# Reading an antibody interface on the acyltransferase YncA, one substitution at a time

The target is L-amino acid N-acyltransferase YncA from Paenibacillus, and the binder is an antibody Fv made of a VH and a VL domain. Structures and binding outcomes here all come from a prediction model; nothing was measured.

Target: MIRRAEATDAEAIAQVHVASWQSTYRGIVPDIYLDNMSVERRVEYWGSILSKPLYEHELIVLEQQGQVVGFANGGPNRERKYRYDAEIYALYLLQRVQGQGYGKAMVHQLIESFSREGYRSMLVWALKDNPAVQFYERLGAKPIEQKEIMIGGIALMECALGWGDLTAAL

Starting design: VH: QVQLQESGPGLVKPSQTLSLTCTVSGYSITNIVFDNWIRQHPGKGLEWIGYINSDGATFYNPSLKSRVTISRDTSKNQFSLKLSSVTAADTAVYYCARIEGESWYWGQGTLVTVSS VL: DVVMTQSPLSLPVTLGQPASISCRSSQSLQKRFTNKYLEWFQQRPGQSPRLLIYGVSDRASGVPDRFSGSGSGTDFTLKISRVEAEDVGVYYCYQYSRLPDTFGQGTKLEIK

Folding the sequences together gives this model.
């Protein structure tokens, strides 16, 4: 079940965030960075996000049998100089629930939310070597830009992928 | 840095198709761009016609939608406007404009007169 | 369509004095997550428009700090703290919150 996140979800979201990074980015991001990720710092981060009014961002969770097993976060594009007017900030699933259509369902719900508010377009940044690049492309996003980012002391390439017309995106 | 220039016929007969091309030159700092057409009727203000974005999606002014096509030819660094079935009401200065980041880059404008 | 109504349409100003231009939208430009869909353009005589203000209040590159923008919802203002001879031209507000993008009618600023 996909539902809007609540303030009490902060710890569960943080656990998914860390676990999903560790399973997704092994072999891409340095092991020491992944092994040292702090769930407590992520609880503080997501607790802060959840304390903000709903009109500032969208945060949804995937719940199975009372457990949060995935989440997606989006809102206005943080780089105001781009006219892609919405952005996916994060989309993570525990490894055991991947490949079952839940990621697509969560992206569709973000698209519907942004389309209801009159947003025309949306983008997402993903590491070039992240399998999520192909996932977003299968959902109709097109590669539009690359940039270098530093994670764990190494340089990695990040790709922007965009949906130029949200009304046509699904 | 980025420069735009409109080209095309300055005189078009009623019922014909107005066709303009915008040539883009200079260095662009990002691939995320929005290429617009905007017109200004004699002695009047600006009217947005539409744009084409980086991934080829188009958005048109609904008042013109059935008559307007905006397209891009990346091999020539150009984007184009076609406006079909023109009348005297389509007489205007036509501007091409690129949005890149927070910046707008405008062509110098070209007058298109619709007259017999 | 969102109608953008500017006031005044004609604005004669003495050099060195302040000027203020109002722009009112027929609908709120606010969306759930942001309301930064309002820009101001200047068109000098015989020239193409140029961007002055984006995101309601942020000055574009190369725009002097005597220009400022403000507002929210349906009411927006462009101010020039001290008008200079180079400020002569027509000023347009522009919204892209709701399709189609629309401009105000323009305000012609002239030196007395």
């Amino acid at each position: 079940m996909i539902r809007r996140a609540e303030a009490t979800d902060a710890e569960a979201i943080a656990q998914v965030h860390v676990a999903s990074w560790q399973s997704t980015y092994r072999g891409i991001v340095p092991d020491i960075y992944l092994d040292n990720m702090s769930v407590e710092r992520r609880v503080e981060y997501w607790g802060s996000i959840l304390s903000k009014p709903l009109y500032e961002h969208e945060l949804i969770v995937l719940e199975q049998q009372g457990q949060v097993v995935g989440f997606a976060n989006g809102g206005p594009n943080r780089e105001r100089k781009y006219r892609y007017d919405a952005e996916i900030y994060a989309l993570y699933l525990l490894q055991r629930v991947q490949g079952q259509g839940y990621g697509k369902a969560m992206v569709h719900q973000l698209i519907e939310s942004f389309s209801r508010e009159g947003y025309r377009s949306m983008l997402v940044w993903a590491l070039k070597d992240n399998p999520a690049v192909q996932f977003y492309e299968r959902l109709g996003a097109k590669p539009i830009e690359q940039k270098e980012i530093m994670i764990g002391g190494i340089a990695l390439m990040e790709c922007a992928l965009g949906w130029g017309d949200l009304t046509a995106a699904l | 840095q980025v420069q735009l220039q409109e080209s095309g016929p300055g005189l078009v007969k009623p019922s014909q198709t107005l066709s303009l091309t915008c040539t883009v030159s200079g260095y662009s700092i990002t691939n995320i761009v929005f290429d617009n057409w905007i017109r200004q009727h004699p002695g009047k203000g600006l009217e947005w016609i539409g744009y084409i974005n980086s991934d080829g999606a188009t958005f048109y002014n609904p008042s013109l939608k059935s008559r307007v096509t905006i397209s891009r030819d990346t091999s020539k660094n150009q984007f184009s406007l076609k406006l079909s079935s023109v009348t005297a009401a389509d007489t205007a200065v036509y501007y091409c404009a690129r949005i890149e980041g927070e910046s707008w880059y405008w062509g110098q404008g070209t007058l298109v007169t619709v007259s017999s | 369509d969102v109608v953008m109504t500017q006031s005044p349409l004609s604005l004669p100003v003495t050099l060195g004095q302040p000027a203020s231009i109002s722009c009112r939208s027929s609908q709120s430009l606010q969306k759930r997550f942001t309301n930064k869909y309002l820009e101001w353009f200047q068109q000098r005589p015989g020239q193409s428009p140029r961007l002055l203000i984006y995101g309601v209040s942020d000055r574009a590159s190369g725009v002097p700090d005597r220009f400022s923008g403000s507002g929210s919802g349906t009411d927006f203002t462009l101010k020039i703290s001290r008008v200079e001879a180079e400020d002569v031209g027509v000023y347009y507000c522009y919204q892209y919150s709701r399709l189609p993008d629309t401009f105000g009618q323009g305000t012609k600023l002239e030196i007395k």

Residues are numbered sequentially along each chain. In the starting model, VH lies over the target's Tyr82, Tyr84, Ile144 and Gly164. VH Thr30 hydrogen-bonds to target Glu145, and VH Tyr51 to target Arg120. VL brings charge: Arg32 pairs with target Glu58, Glu39 with target Arg83, Asp58 with target Arg80 and Asp101 with target Arg120. VL Phe33 rests among target residues that include Tyr55, Pro76 and Phe114.

Each mutant below is compared with the parent sequence, the best design so far, and replaces it only if predicted to bind better.

## CDR-H3 and the edge of CDR-H2

Q: Does VH E102T, in CDR-H3, hurt the binder's binding?

A: No, predicted binding is essentially unchanged. Glu102 rests against target Lys81, and Thr102 does the same. The model shows no salt bridge from Glu102 to that lysine, which may be why losing the negative charge costs so little.

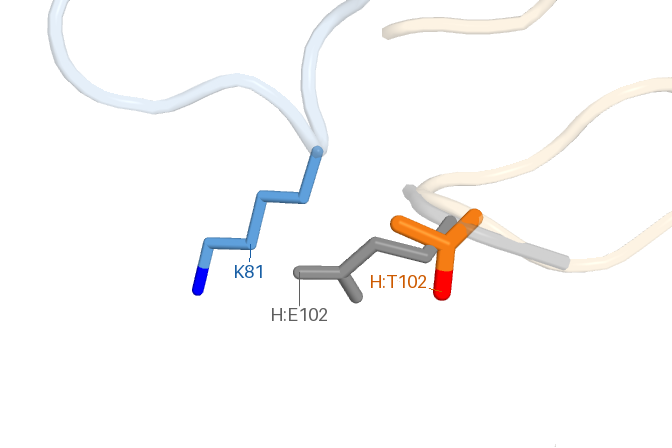
VH E102T in close-up beside target Lys81, with the old side chain in gray, the new one in orange and the target in blue. Here and below, any dashes link polar atoms that lie close in one sampled model; a bond that most other predictions lack is treated as absent in the text.

Q: Pick the right word for the VH A57S mutant's binding: stronger or weaker?

A: Neither; the two are predicted to be about equal. In CDR-H2, Ala57 and Ser57 both sit against target Gly164. The backbone hydrogen bond from VH Asp55 to target Lys142 disappears, without a visible penalty. Serine is only slightly larger than alanine, so a small effect is plausible.

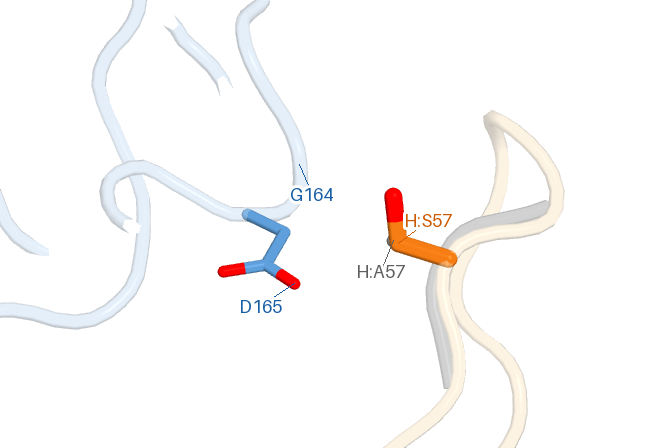
VH A57S in close-up, with target Gly164 and Asp165.

## CDR-L3 over the arginines

Q: Is the VL Y96W mutant better, worse or the same as the parent sequence for binding the target?

A: Better, according to the prediction, so Trp96 is carried forward. Tyr96 lies against target Arg83 while its backbone hydrogen-bonds to target Arg120, and Trp96 keeps both contacts. Tryptophan's larger aromatic surface probably suits the positively charged arginine. Nearby, VL Arg32 gains a hydrogen bond to the backbone of target His57, while VL Phe33 gives up contacts with His57, Gly75 and Pro76.

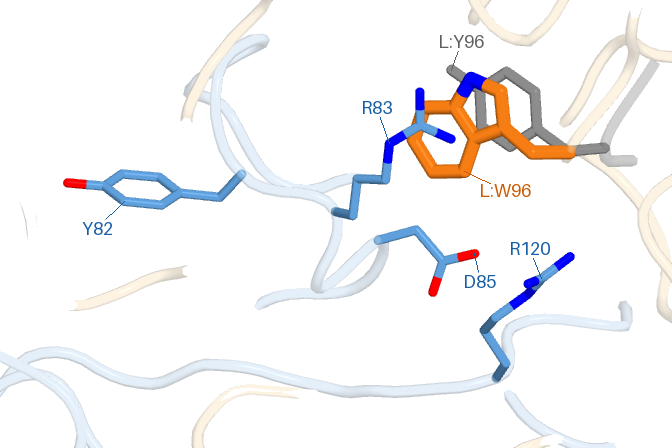
VL Y96W in close-up, with target Tyr82, Arg83, Asp85 and Arg120.

## CDR-H2 and the light-chain loops

Q: In the computational model, does VH N53Y/VL R32Q tighten or loosen the complex with the target?

A: It loosens the predicted complex, and by a large margin. VH Tyr53 gains contact with target Tyr84, Ser121 and Gly164, where Asn53 made only slight contact. VL Arg32, in CDR-L1, had salt bridges to target Glu58 and Glu117; Gln32 still touches Tyr55 and Glu117 but is uncharged and cannot form them. That loss is a likely contributor, though the pair doesn't show how the blame divides.

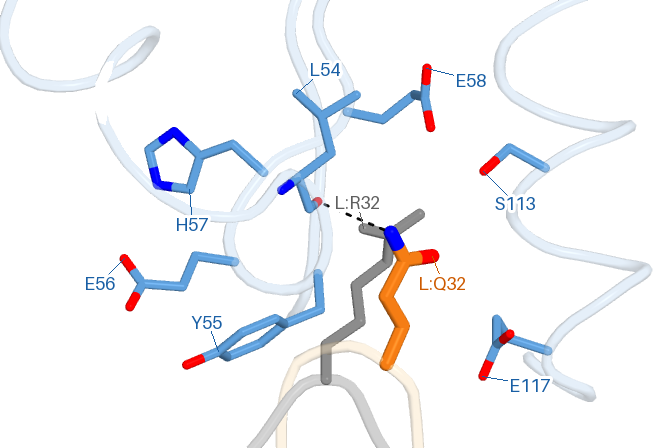
VL R32Q in close-up, with target Leu54, Tyr55, Glu56, His57, Glu58, Ser113 and Glu117.

Q: Does VH N53D hurt the binder's binding?

A: Yes, the predicted loss is large. Asn53 lies only lightly against target Tyr84 and Gly164, and the model cannot place Asp53 with confidence. The two side chains are nearly the same size, so the added negative charge is the likelier problem, but the contacts alone don't explain so big a drop.

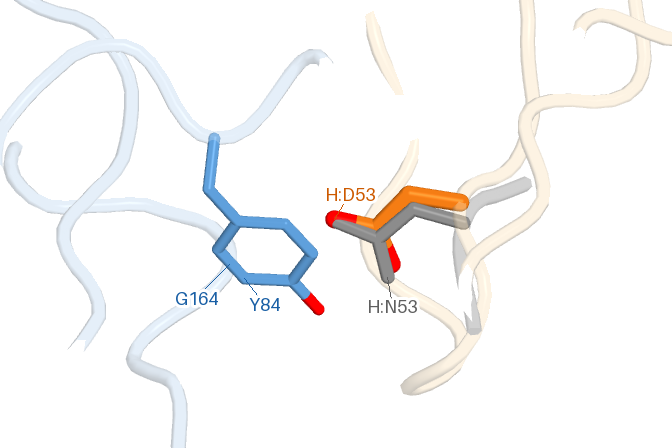
VH N53D in close-up, with target Tyr84 and Gly164.

Q: Pick the right word for the VL Y37L mutant's binding: stronger or weaker?

A: Weaker, in the prediction. Tyr37, in CDR-L1, grazes target Asp85 and Tyr119, whereas Leu37 holds no lasting contact. Leucine lacks tyrosine's ring and hydroxyl, which may matter beside these two residues. VL Phe33 also shifts, leaving target Tyr55 for His57, Pro76 and Phe114.

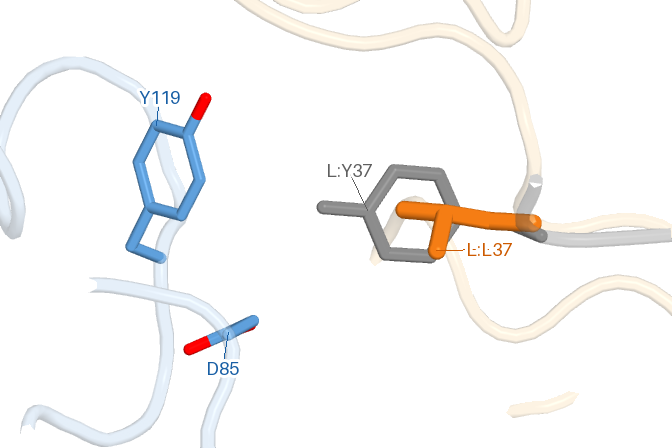
VL Y37L in close-up, with target Asp85 and Tyr119.

Q: Is the VH S54R/VL E39A mutant better, worse or the same as the parent sequence for binding the target?

A: Far worse, as predicted. VL Glu39 forms a salt bridge with target Arg83, which alanine cannot replace. VH Ser54, in CDR-H2, sits lightly by target Tyr84 and Ile144, and its bulky, charged replacement has no reliable position in the model. Either change could be responsible, and this mutant doesn't separate them.

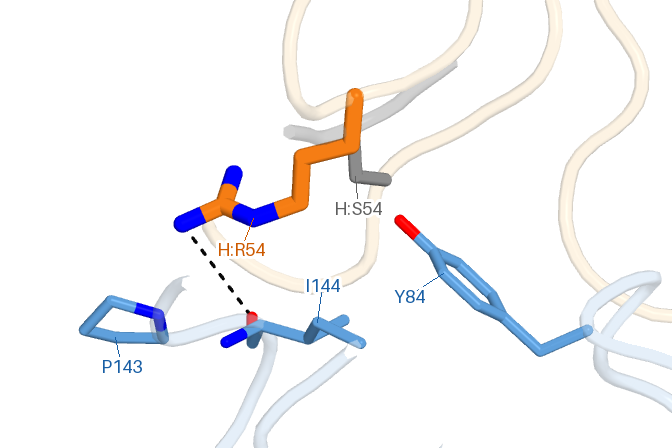
VH S54R in close-up, with target Tyr84, Pro143 and Ile144.

Q: In the computational model, does VL K36W/G55Q tighten or loosen the complex with the target?

A: Neither; the predicted strength is about the same. Lys36, in CDR-L1, is only loosely engaged, while Trp36 covers target Pro76, Asn77 and Arg80. In CDR-L2, Gly55 uses its backbone to hydrogen-bond to target Arg80, and Gln55 reaches the same arginine with its side chain. VH Phe59 loses contact with target Arg120, which may offset those gains.

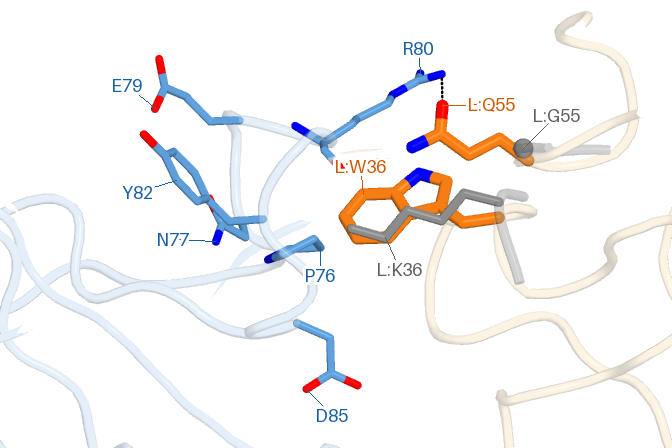
VL K36W/G55Q in close-up, with target Pro76, Asn77, Glu79, Arg80, Tyr82 and Asp85.

## CDR-H1 and CDR-H2 around Tyr84

Q: Does VH F34Y/D55N hurt the binder's binding?

A: No, it is predicted to help, and both substitutions join the parent sequence. Tyr34 keeps Phe34's contact with target Arg83 and Tyr84 and adds hydrogen bonds to their backbones. Asp55 touched target Lys142 and bonded to the backbone of Gly164; Asn55 instead hydrogen-bonds to Tyr84 and to the backbone of Gly162. The added polar contacts plausibly help, but the two changes aren't tested apart.

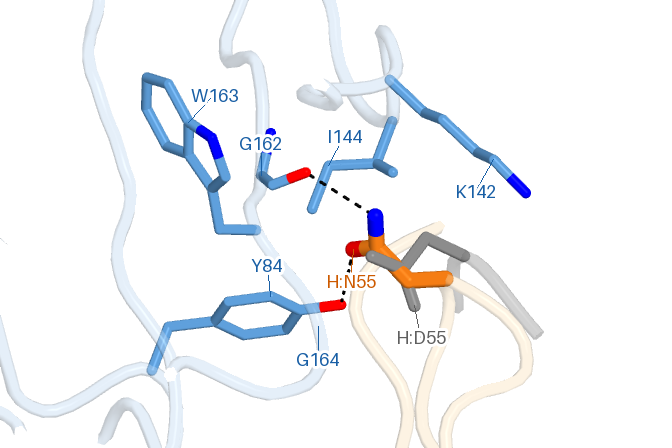
VH D55N in close-up, with target Tyr84, Lys142, Ile144, Gly162, Trp163 and Gly164.

Q: Pick the right word for the VH F59Y mutant's binding: stronger or weaker?

A: Much weaker, by prediction. Phe59, in CDR-H2, lies against target Arg120 and Asp165. Tyr59 hydrogen-bonds to target Asp165 and Thr167 but leaves Arg120, and VH Thr30 and Asn31 lose their hydrogen bonds to target Glu145. The added hydroxyl seems to suit this spot poorly, despite its new partners.

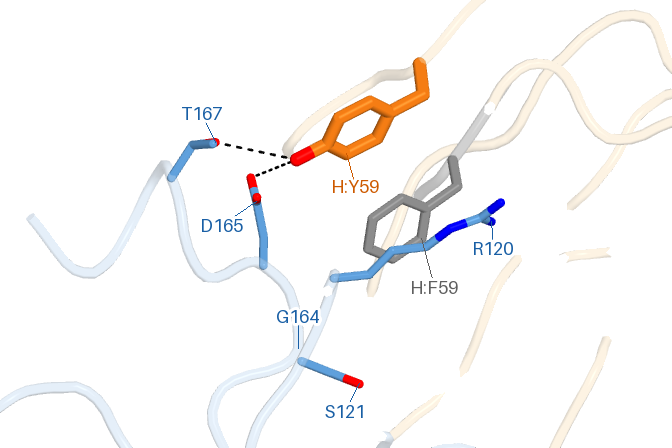
VH F59Y in close-up, with target Arg120, Ser121, Gly164, Asp165 and Thr167.

## CDR-L3 and its partners across the interface

Q: Is the VL D101T mutant better, worse or the same as the parent sequence for binding the target?

A: Far worse, in the model's estimate. Asp101 forms a salt bridge with target Arg120; Thr101 has no charge to offer and makes no stable contact. Losing that pairing is the likeliest reason. Across the interface, VH Tyr34 and Asn53 also lose contact with target Tyr84.

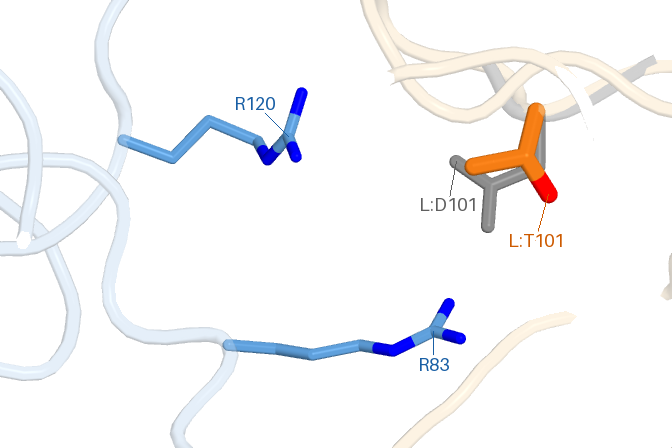
VL D101T in close-up, with target Arg83 and Arg120.

Q: In the computational model, does VH N55G/VL Y94H tighten or loosen the complex with the target?

A: It loosens the predicted complex. VH Gly55 has no side chain to replace Asn55's contacts with target Tyr84, Gly162 and Gly164, leaving only backbone hydrogen bonds to Tyr84 and Lys142. VL Tyr94 hydrogen-bonds to target Arg83, which His94 merely skims. Both losses are plausible causes, and their shares remain unknown.

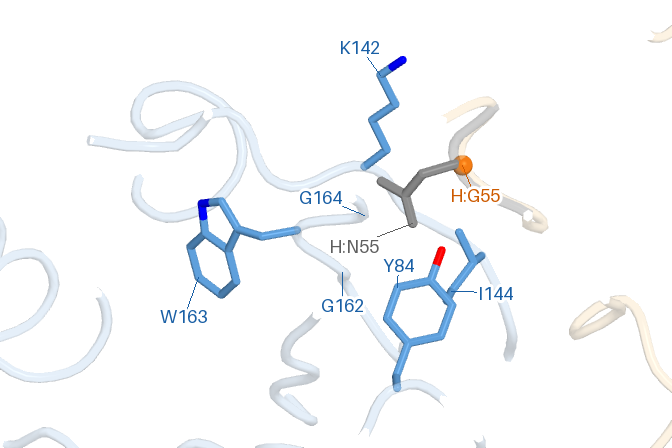
VH N55G in close-up, with target Tyr84, Lys142, Ile144, Gly162, Trp163 and Gly164.

Q: Does VH N53V/VL K31W hurt the binder's binding?

A: Yes, severely, according to the prediction. VH Asn53 touches target Tyr84 and hydrogen-bonds to the backbone of Gly164, a bond valine's side chain cannot make. VL Lys31 has a salt bridge to target Asp85, which uncharged tryptophan cannot keep. Neither new side chain is placed confidently, and the effects can't be separated.

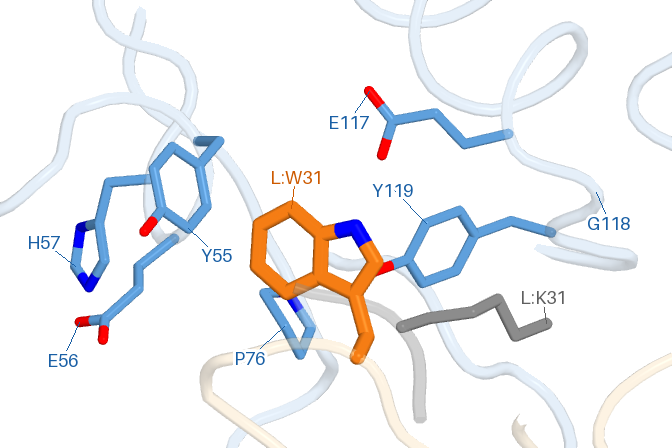
VL K31W, with the mutant laid onto the parent's pose, near target Tyr55, Glu56, His57, Pro76, Glu117, Gly118 and Tyr119.

Q: Pick the right word for the VH N31K/VL D101K mutant's binding: stronger or weaker?

A: Far weaker, as modelled. VH Asn31, in CDR-H1, hydrogen-bonds to target Glu145, and VL Asp101 pairs with target Arg120. In the mutant the binder adopts a different pose, with VH Lys31 pairing with target Glu158 and VL Lys101 with target Glu44. Reversing the charge at 101 would set it against Arg120, a plausible reason for leaving the original site, but the part played by Lys31 is unresolved.

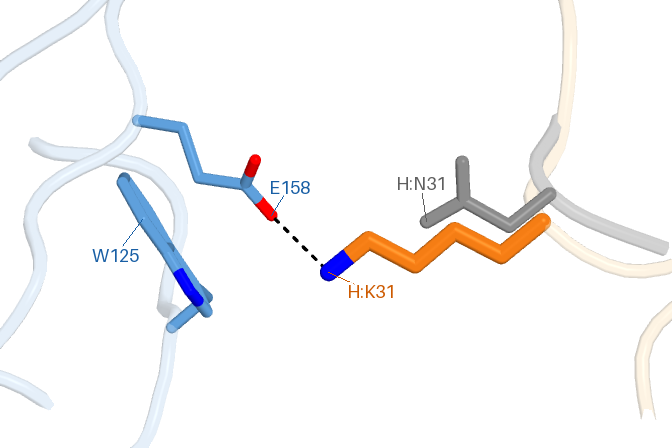
VH N31K, with the old binder laid onto the new pose, near target Trp125 and Glu158.

## The centre of CDR-H2

Q: Is the VH S54F mutant better, worse or the same as the parent sequence for binding the target?

A: Far worse, the model predicts. Ser54 touches target Ile144 and its backbone hydrogen-bonds to target Tyr84. Phe54 keeps the first contact and loses the second. VH Tyr34 and Asn53 lose contacts with Tyr84 too, so the larger side chain probably disturbs a close fit.

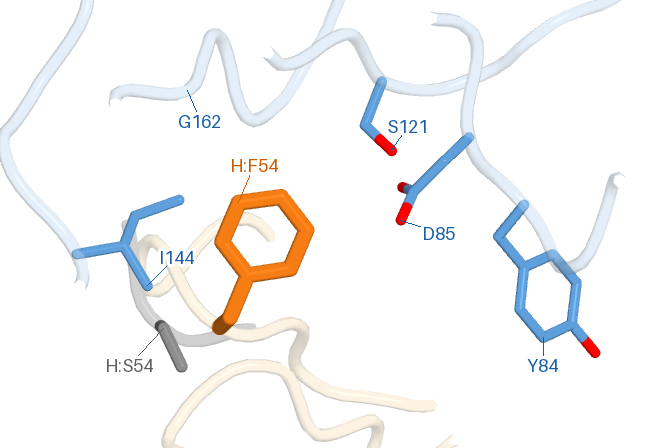
VH S54F in close-up, with target Tyr84, Asp85, Ser121, Ile144 and Gly162.

Q: In the computational model, does VH F59I tighten or loosen the complex with the target?

A: It loosens the predicted complex greatly. Ile59 still meets target Arg120 but no longer Asp165, and the hydrogen bonds from VH Thr30 and Asn31 to target Glu145 vanish. Isoleucine is greasy like phenylalanine but has no flat aromatic ring, which may be what this position misses.

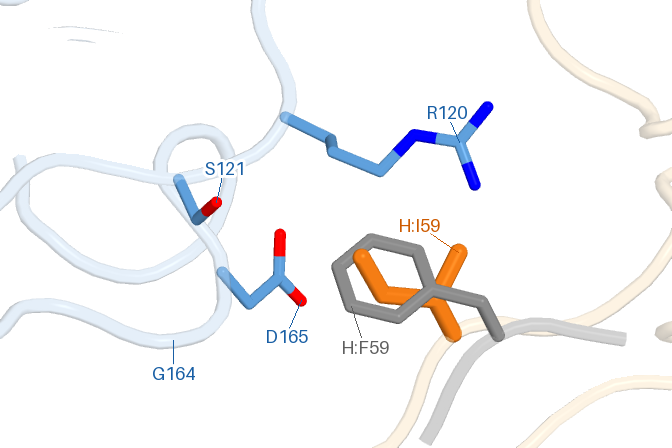
VH F59I in close-up, with target Arg120, Ser121, Gly164 and Asp165.

Q: Does VH Y51I hurt the binder's binding?

A: Yes, and the predicted loss is large. Tyr51 hydrogen-bonds to target Arg120. Ile51 rests against target Tyr84 instead, and its side chain cannot hydrogen-bond, which likely accounts for part of the drop. VH Ser54 also loses its contacts with Tyr84 and Ile144.

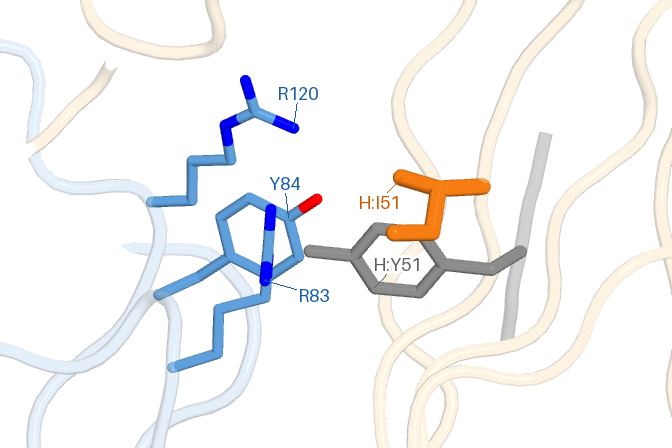
VH Y51I in close-up, with target Arg83, Tyr84 and Arg120.

## The best design and what this target wants

The best design carries VL Y96W and VH F34Y/D55N, and is predicted to bind far better than the starting design.

Final design: VH: QVQLQESGPGLVKPSQTLSLTCTVSGYSITNIVYDNWIRQHPGKGLEWIGYINSNGATFYNPSLKSRVTISRDTSKNQFSLKLSSVTAADTAVYYCARIEGESWYWGQGTLVTVSS VL: DVVMTQSPLSLPVTLGQPASISCRSSQSLQKRFTNKYLEWFQQRPGQSPRLLIYGVSDRASGVPDRFSGSGSGTDFTLKISRVEAEDVGVYYCYQWSRLPDTFGQGTKLEIK

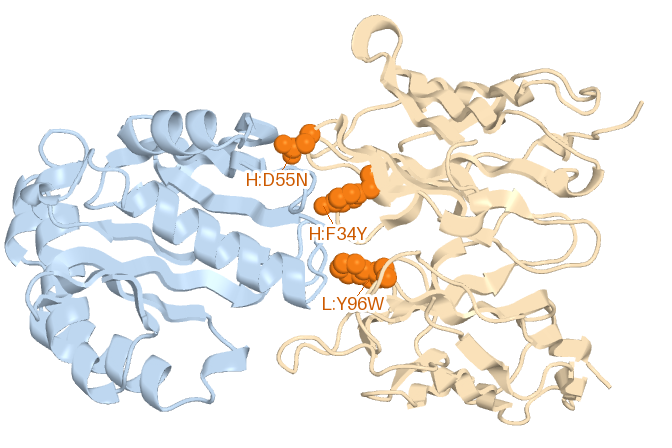
The whole final complex, with the target in pale blue, the binder in pale orange and the side chains that differ from the start as orange spheres.

The predictions favor a binder that answers the target's arginines. At VL 101, keep an acid for Arg120: threonine alone is costly, and lysine fares badly alongside another change. At VL 96, a broad aromatic ring suits Arg83. VL Glu39 and Arg32 also look worth keeping for their salt bridges, though each was changed only in company.

Around target Tyr84, the predictions favor tyrosine at VH 34 and asparagine at VH 55 as a pair. Keep asparagine at VH 53, where aspartate alone is costly, and a small serine at VH 54, where phenylalanine is. VH 51 wants a tyrosine that can hydrogen-bond to Arg120, and VH 59 wants phenylalanine itself, since neither a hydroxylated ring nor a branched aliphatic chain substitutes well. VL 37 favors tyrosine over leucine, for reasons less clear.

There is more freedom at VH 102 and VH 57, and at VL 36 and 55 when changed together. Above all, avoid bulk or new charge in the centre of CDR-H2, and avoid giving up an acid that faces an arginine.